The starting design was a 65-residue helical minibinder directed at a peptidase A2 domain-containing protein from Anoxybacillus.

Target sequence: MIELRIEEGMLLATLQLTHKNKTIKLKRALIDTGSTGTIVCADQAATIGIVPEENDSIYRISGVGGTEFVYAKIVDEIMIGSMKAANFEIEFGAMEYGVELDAIIGLDCLLHIGAVIDLEKLILYVR

Starting sequence: SEREEFMEEVQEFIDELREEGDSTSLSHANFLQQELEILKNMDEEEAKQLMKAIARFMEWIELAR

Here is the predicted structure of the unmutated complex.
Amino acid sequence: MIELRIEEGMLLATLQLTHKNKTIKLKRALIDTGSTGTIVCADQAATIGIVPEENDSIYRISGVGGTEFVYAKIVDEIMIGSMKAANFEIEFGAMEYGVELDAIIGLDCLLHIGAVIDLEKLILYVR
Amino acid sequence: SEREEFMEEVQEFIDELREEGDSTSLSHANFLQQELEILKNMDEEEAKQLMKAIARFMEWIELAR
């Protein structure tokens, strides 16, 4: 069980990402049931050595904000509070959405951990 | 031109990656080389957007080094 925060109209949690024995905390992770994928700030991931590698899928996406590269990598572990997922696929991108976000926790992650979101108590837990 | 100067900078970075010689650096070099070929023939509006994306990709590699 973990307490959630509402800041600037966004439902936030802290996401921990561990890869090759290095860990980063993504303190402004938006919980977004409308996102099919979980996305992490590539700049922050790079500080602990997470970069595109030869086996990673790299996608070029284009939109109103311009062209961006997004790459996907299976990381060793993600954690939300005490809730863990091993060998989980994370997308990495510039995260330039006009707001300060470190990550977006999408439906893929929420379904995988079996998350229950209690908006009255502002908590996230698994059954 | 701005595009030509950028492409020269990217080519230098590619050459450095190829000198390092490990499989990851070579993979990055090959990816960037392909993107330069696309950038060369792109219209000006699309080229500016791709140059920004290429620059961000190179920054990620440099931050990890």

All structures and changes in binding described here were computed, not measured in the laboratory.

The binder sat on the target through its second and third helices. Its Phe31 and Phe57 covered target Ile58 and Phe69, while its Trp60 lay among target Ala42, Asp43, Tyr71, Gly93 and Ala94. Salt bridges joined binder Glu35 to target Arg60, and binder Lys52 and Arg56 to target Glu96.

## Trial 1: A53E

A53E, in helix 3, was predicted to be deleterious. The alanine had rested against target Thr67 and Phe69, and the variant could not be placed reliably, perhaps because a larger, charged side chain suited this close contact poorly. The starting design remained the parent sequence.

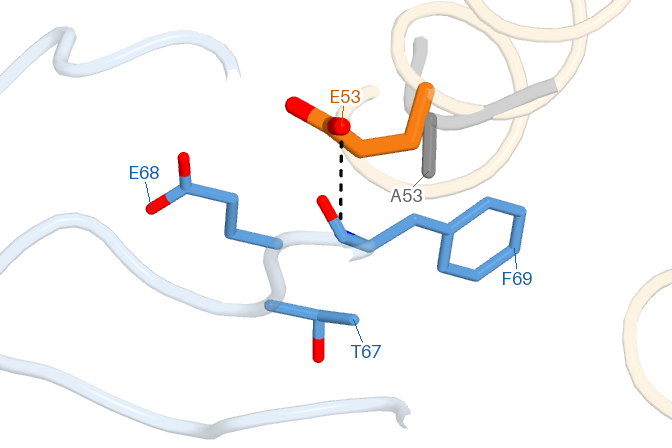
A53E beside target Thr67, Glu68 and Phe69, with the old side chain gray, the new one orange and target residues blue. These views use one predicted model apiece and draw its polar contacts as dashes; the text follows the consensus of the predictions, so the two can differ.

## Trial 2: W60Y

The helix 3 substitution W60Y was predicted to be neutral and was not kept. Tyrosine preserved the packing on target Ala42 and the hydrogen bond to Asp43, but traded Tyr71, Gly93 and Ala94 for Ala46 and Val51. The pose shifted, and binder Ser27 and Asn30 gained hydrogen bonds to target Glu54, possibly offsetting the lost packing.

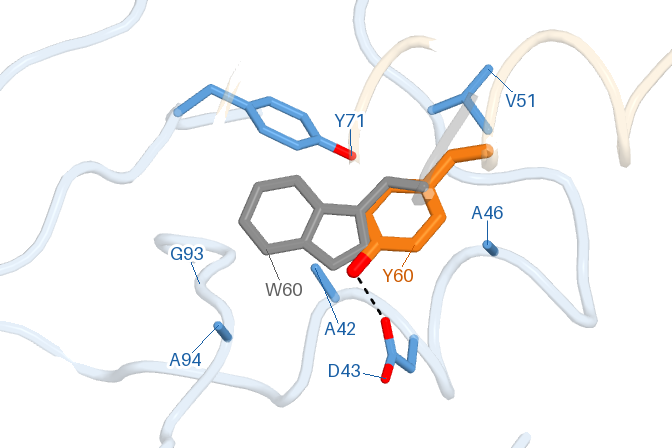
W60Y among target Ala42, Asp43, Ala46, Val51 and Tyr71.

## Trial 3: W60E

W60E was computed to be strongly favorable. Glutamate gave up much of the tryptophan's packing and lay against target Ala42, Asp43 and Ala46, close to the like charge of Asp43. Binder His28 gained contact with target Val51, and binder Arg56 with target Ala94, but these contacts did not readily explain so large a gain. The variant became the parent sequence.

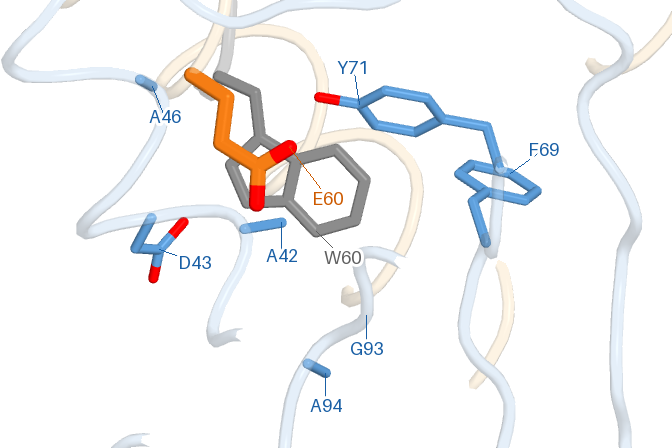
W60E among target Ala42, Asp43, Ala46, Tyr71 and Ala94.

## Trial 4: Q34R/L50Y

Together, Q34R/L50Y were predicted to be strongly deleterious. Position 34, in helix 2, made no lasting target contact with either side chain. In helix 3, Leu50 had touched target Phe69, whereas tyrosine also reached Thr67 and hydrogen-bonded to Arg60. Meanwhile, binder His28 lost its hydrogen bond to the backbone of target Pro52. This trial alone could not separate the two substitutions.

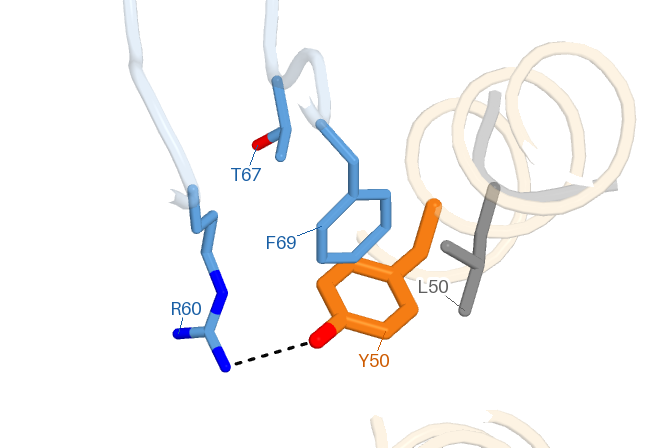
L50Y beside target Arg60, Thr67 and Phe69.

## Trial 5: E35Q/A64L

The pair E35Q/A64L was computed to be highly unfavorable. Removing the charge at position 35, in helix 2, removed the salt bridge to target Arg60, while leucine at the end of helix 3 met the same target Gly49 and Val51 as alanine had. The binder shifted, and its Phe31 left target Ile58 and Phe69. Either substitution could have been responsible.

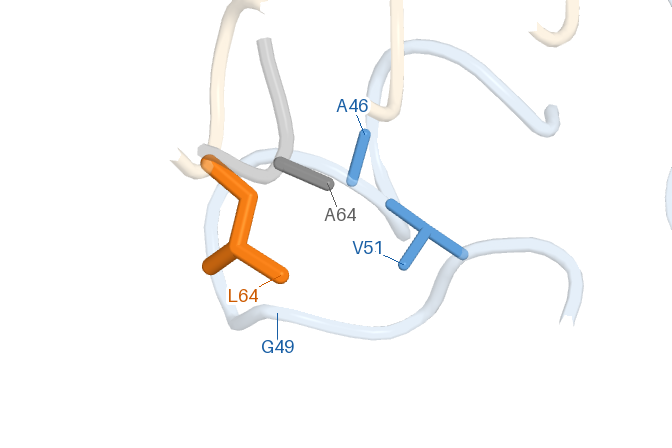
A64L beside target Ala46, Gly49 and Val51.

## Trial 6: A53F

A53F was predicted to be severely deleterious. With a ring replacing the methyl group that had faced target Thr67 and Phe69, no dependable binding mode emerged. Since glutamate had also fared badly, limited room was a likelier explanation than charge alone.

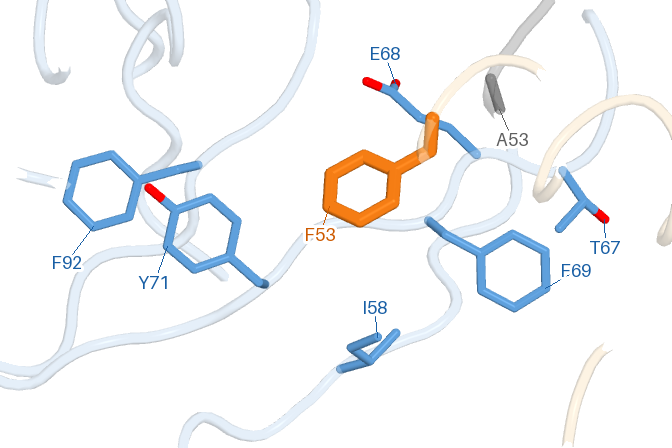
A53F near target Ile58, Thr67, Phe69 and Tyr71.

## Trial 7: R56Y

In helix 3, R56Y was computed to be strongly unfavorable. Arginine had formed salt bridges with target Asp43 and Glu96. Tyrosine hydrogen-bonded to Asp43 and packed against target Ala42, Gly93 and Ala94, but a neutral ring apparently could not replace a positive charge between two carboxylates.

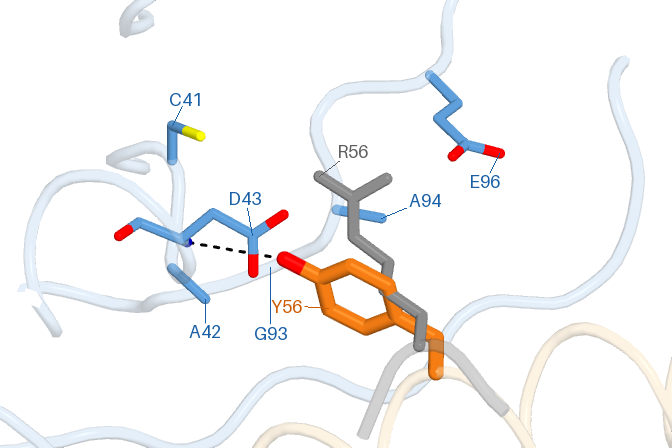
R56Y among target Ala42, Asp43, Ala94 and Glu96.

## Trial 8: L50Y

On its own, L50Y was predicted to be highly deleterious, so it did not need Q34R to cause a large loss. Tyrosine again added target Arg60 and Thr67 to the leucine's contact with Phe69. However, binder His28 again lost its hydrogen bond to target Pro52, and binder Lys52 lost its salt bridge to target Glu96. The local gains seemed to come at a cost elsewhere.

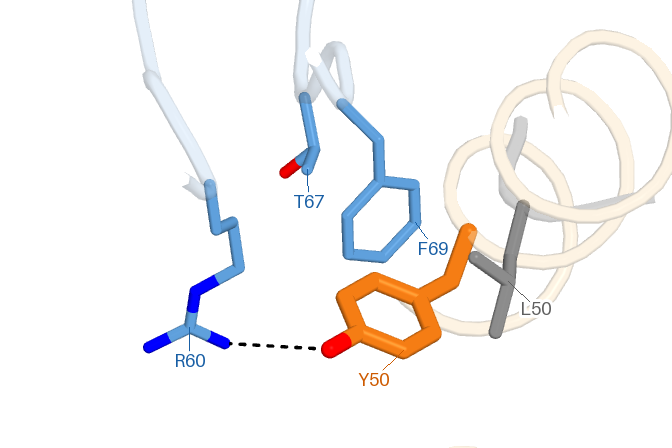
L50Y with target Arg60, Thr67 and Phe69.

## Trial 9: E46D

E46D, in helix 3, was computed to be very unfavorable. The glutamate had no persistent target contact, yet shortening it left the binder's placement uncertain. The contacts offered no explanation, although aspartate's lower helix propensity may have contributed.

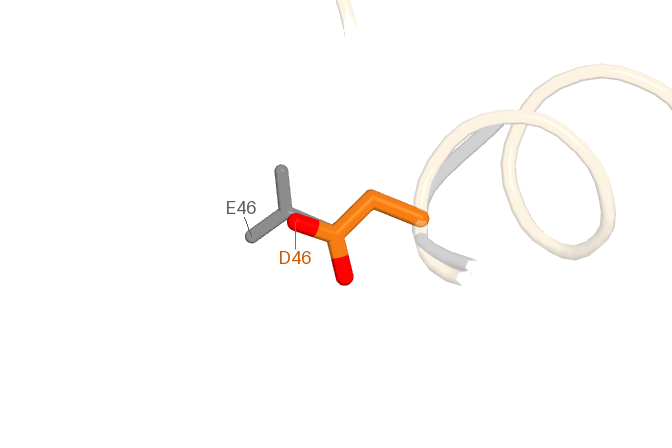
E46D laid onto the earlier design's pose, with no target residue near enough to draw.

## Trial 10: H28R/E60Y

The combination H28R/E60Y was predicted to be strongly deleterious. In helix 2, His28 had touched target Val51 and bonded to the Pro52 backbone, while binder Glu60 had lain beside target Asp43. The variant had no reliable pose. Because Tyr60 had allowed one in trial 2, Arg28 was the likelier source of that uncertainty, although giving up Glu60 could itself have cost much.

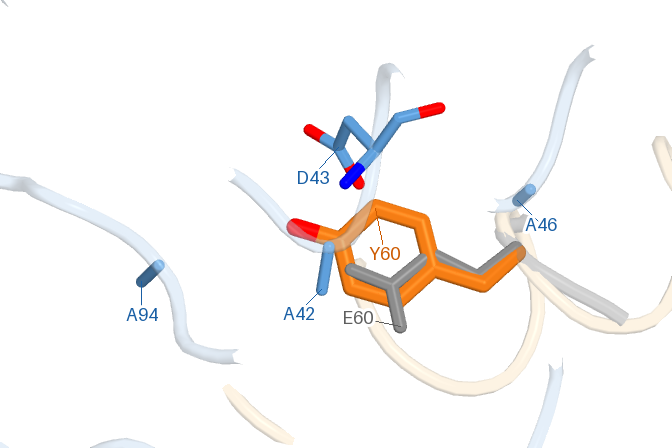
E60Y laid onto the earlier design's pose, near target Ala42, Asp43, Ala46 and Ala94.

## Trial 11: I54M

I54M was computed to be highly unfavorable. This helix 3 isoleucine had leaned on target Phe69, and the methionine variant could not be positioned with confidence. A branched side chain may have supported the packing better than a long, flexible one.

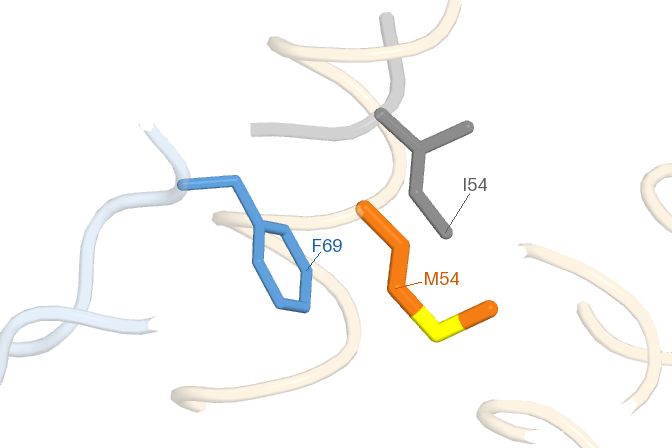
I54M beside target Phe69.

## Trial 12: L50H

L50H was predicted to be severely deleterious. Leucine's contact with target Phe69 gave way to an uncertain pose. Taken with L50Y, this suggested that the site preferred an aliphatic side chain to a ring bearing polar atoms.

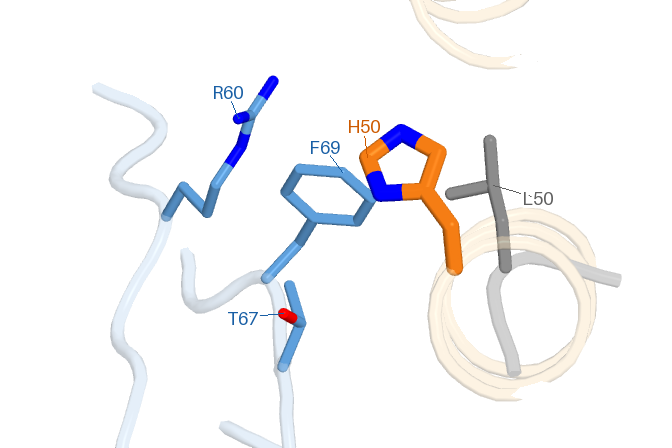
L50H beside target Arg60, Thr67 and Phe69.

## Trial 13: S27R

The helix 2 substitution S27R was computed to be strongly unfavorable. Serine had only grazed target Glu53 and Glu54. Arginine might have paired with these acids, but no trustworthy pose resulted, possibly because its bulk hindered the approach to this target loop.

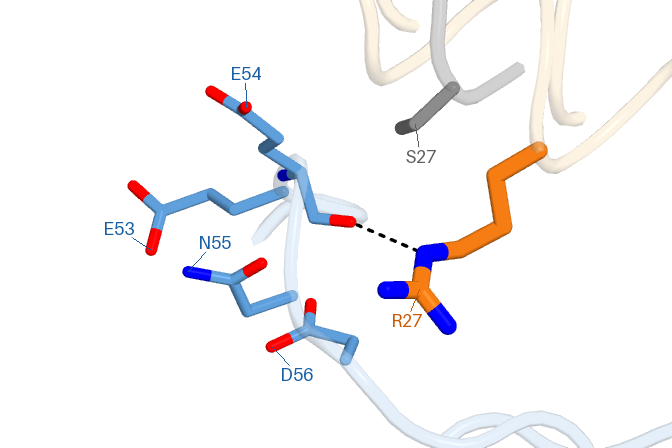
S27R near target Glu53, Glu54, Asn55 and Asp56.

## Trial 14: F57W/E60Y

F57W/E60Y, both in helix 3, were predicted to be strongly beneficial. Trp57 retained the phenylalanine's contacts with target Pro52, Ile58 and Phe69 and added Val70 and Tyr71. Binder Tyr60 replaced the like-charge approach to target Asp43 with a hydrogen bond and reached Val51. As the pose shifted, binder Ser27 and Asn30 hydrogen-bonded to target Glu54, while binder Glu35 lost its salt bridge.

This sequence differed from the neutral variant of trial 2 only by F57W. The comparison pointed to tryptophan as decisive when Tyr60 was present, probably because its larger ring covered more nonpolar surface. Both substitutions entered the parent sequence.

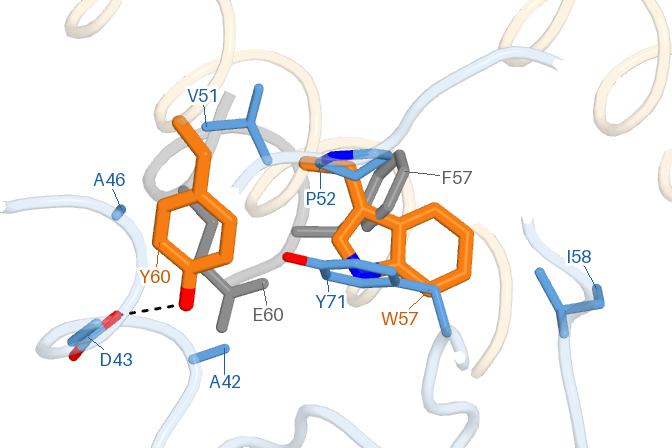
F57W/E60Y among target Asp43, Val51, Pro52, Ile58 and Tyr71.

## Trial 15: H28F/Q49N

H28F/Q49N was computed to be very unfavorable. In helix 2, phenylalanine lay against target Pro52 and Glu53 but lacked histidine's hydrogen bond. In helix 3, glutamine had packed against target Thr67 and Phe69, whereas the shorter asparagine only brushed Gly66 and Thr67. The binder moved, and its Ser27 and Asn30 lost their bonds to target Glu54. Neither substitution was tested alone.

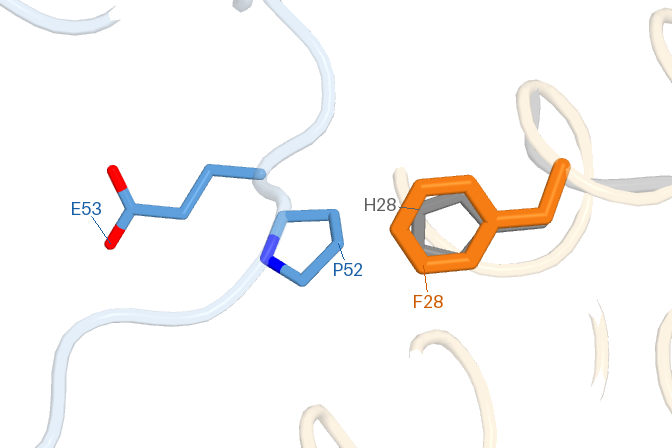
H28F beside target Pro52 and Glu53, with the old binder laid onto the new pose.

## Trial 16: F31M

In helix 2, F31M was predicted to be highly deleterious. Phenylalanine had spanned target Pro52, Glu53, Asp56 and Ile58, while methionine kept only the first two and added Glu54. Binder Trp57 also lost target Phe69 and Val70, suggesting that the Phe31 ring helped to seat it.

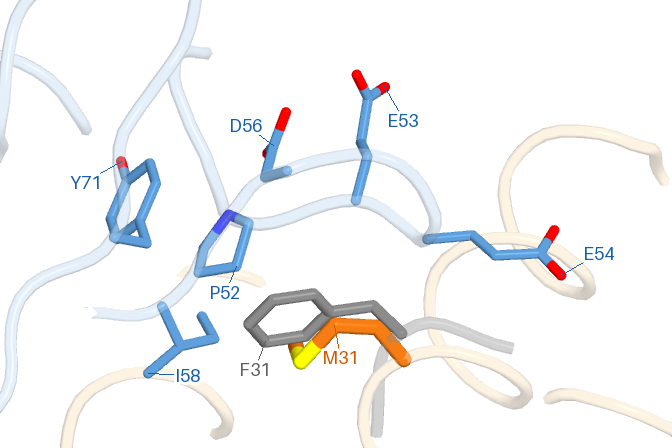
F31M among target Pro52, Glu53, Glu54, Asp56 and Ile58.

## Trial 17: F31G/Q34D

The double substitution F31G/Q34D was computed to be strongly unfavorable. Helix 2 lost both the packing of Phe31 and the hydrogen bond from Gln34 to the backbone of target Glu54. Neither new residue held a contact, and the binder adopted a different pose. Loss of the ring was a plausible cause, given F31M, but the two effects were not separated.

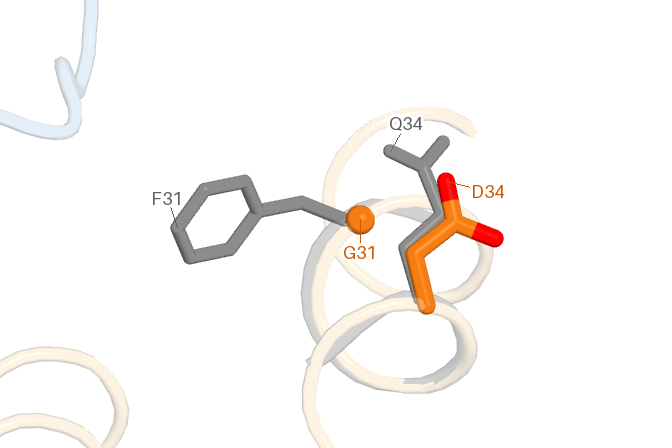
F31G/Q34D, with the old binder laid onto the new pose and no target residue near enough to draw.

## The resulting design

The best design came from trial 14. It carried F57W/W60Y relative to the start and was computed to be far more favorable, with a confidently predicted interface.

Final sequence: SEREEFMEEVQEFIDELREEGDSTSLSHANFLQQELEILKNMDEEEAKQLMKAIARWMEYIELAR

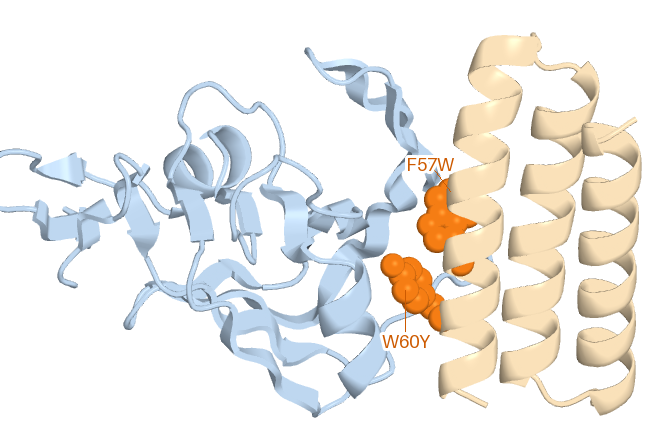
The final complex, with the target pale blue, the binder pale orange and side chains that differ from the start as orange spheres.

The predictions favored an aromatic center, with binder Phe31 and Trp57 together covering target Pro52, Ile58 and Phe69 to Tyr71. Around target Phe69, they favored a small residue at binder position 53 and branched aliphatic ones at 50 and 54. At the polar edges, binder Arg56 supplied a positive charge for target Glu96, and binder Ser27, His28, Asn30 and Gln34 hydrogen-bonded to the target loop at Pro52 and Glu54. Binder position 60 was more adaptable: glutamate did best alongside Phe57, while tyrosine, bonded to target Asp43, served alongside Trp57.

The predictions disfavored bulk at binder positions 27 and 53, polar rings at 50, removal of the Phe31 ring or the Arg56 charge, and shortening of Glu46, which paired with target Arg60 in the final pose. Extra contacts at one position were a poor guide when established ones were lost elsewhere.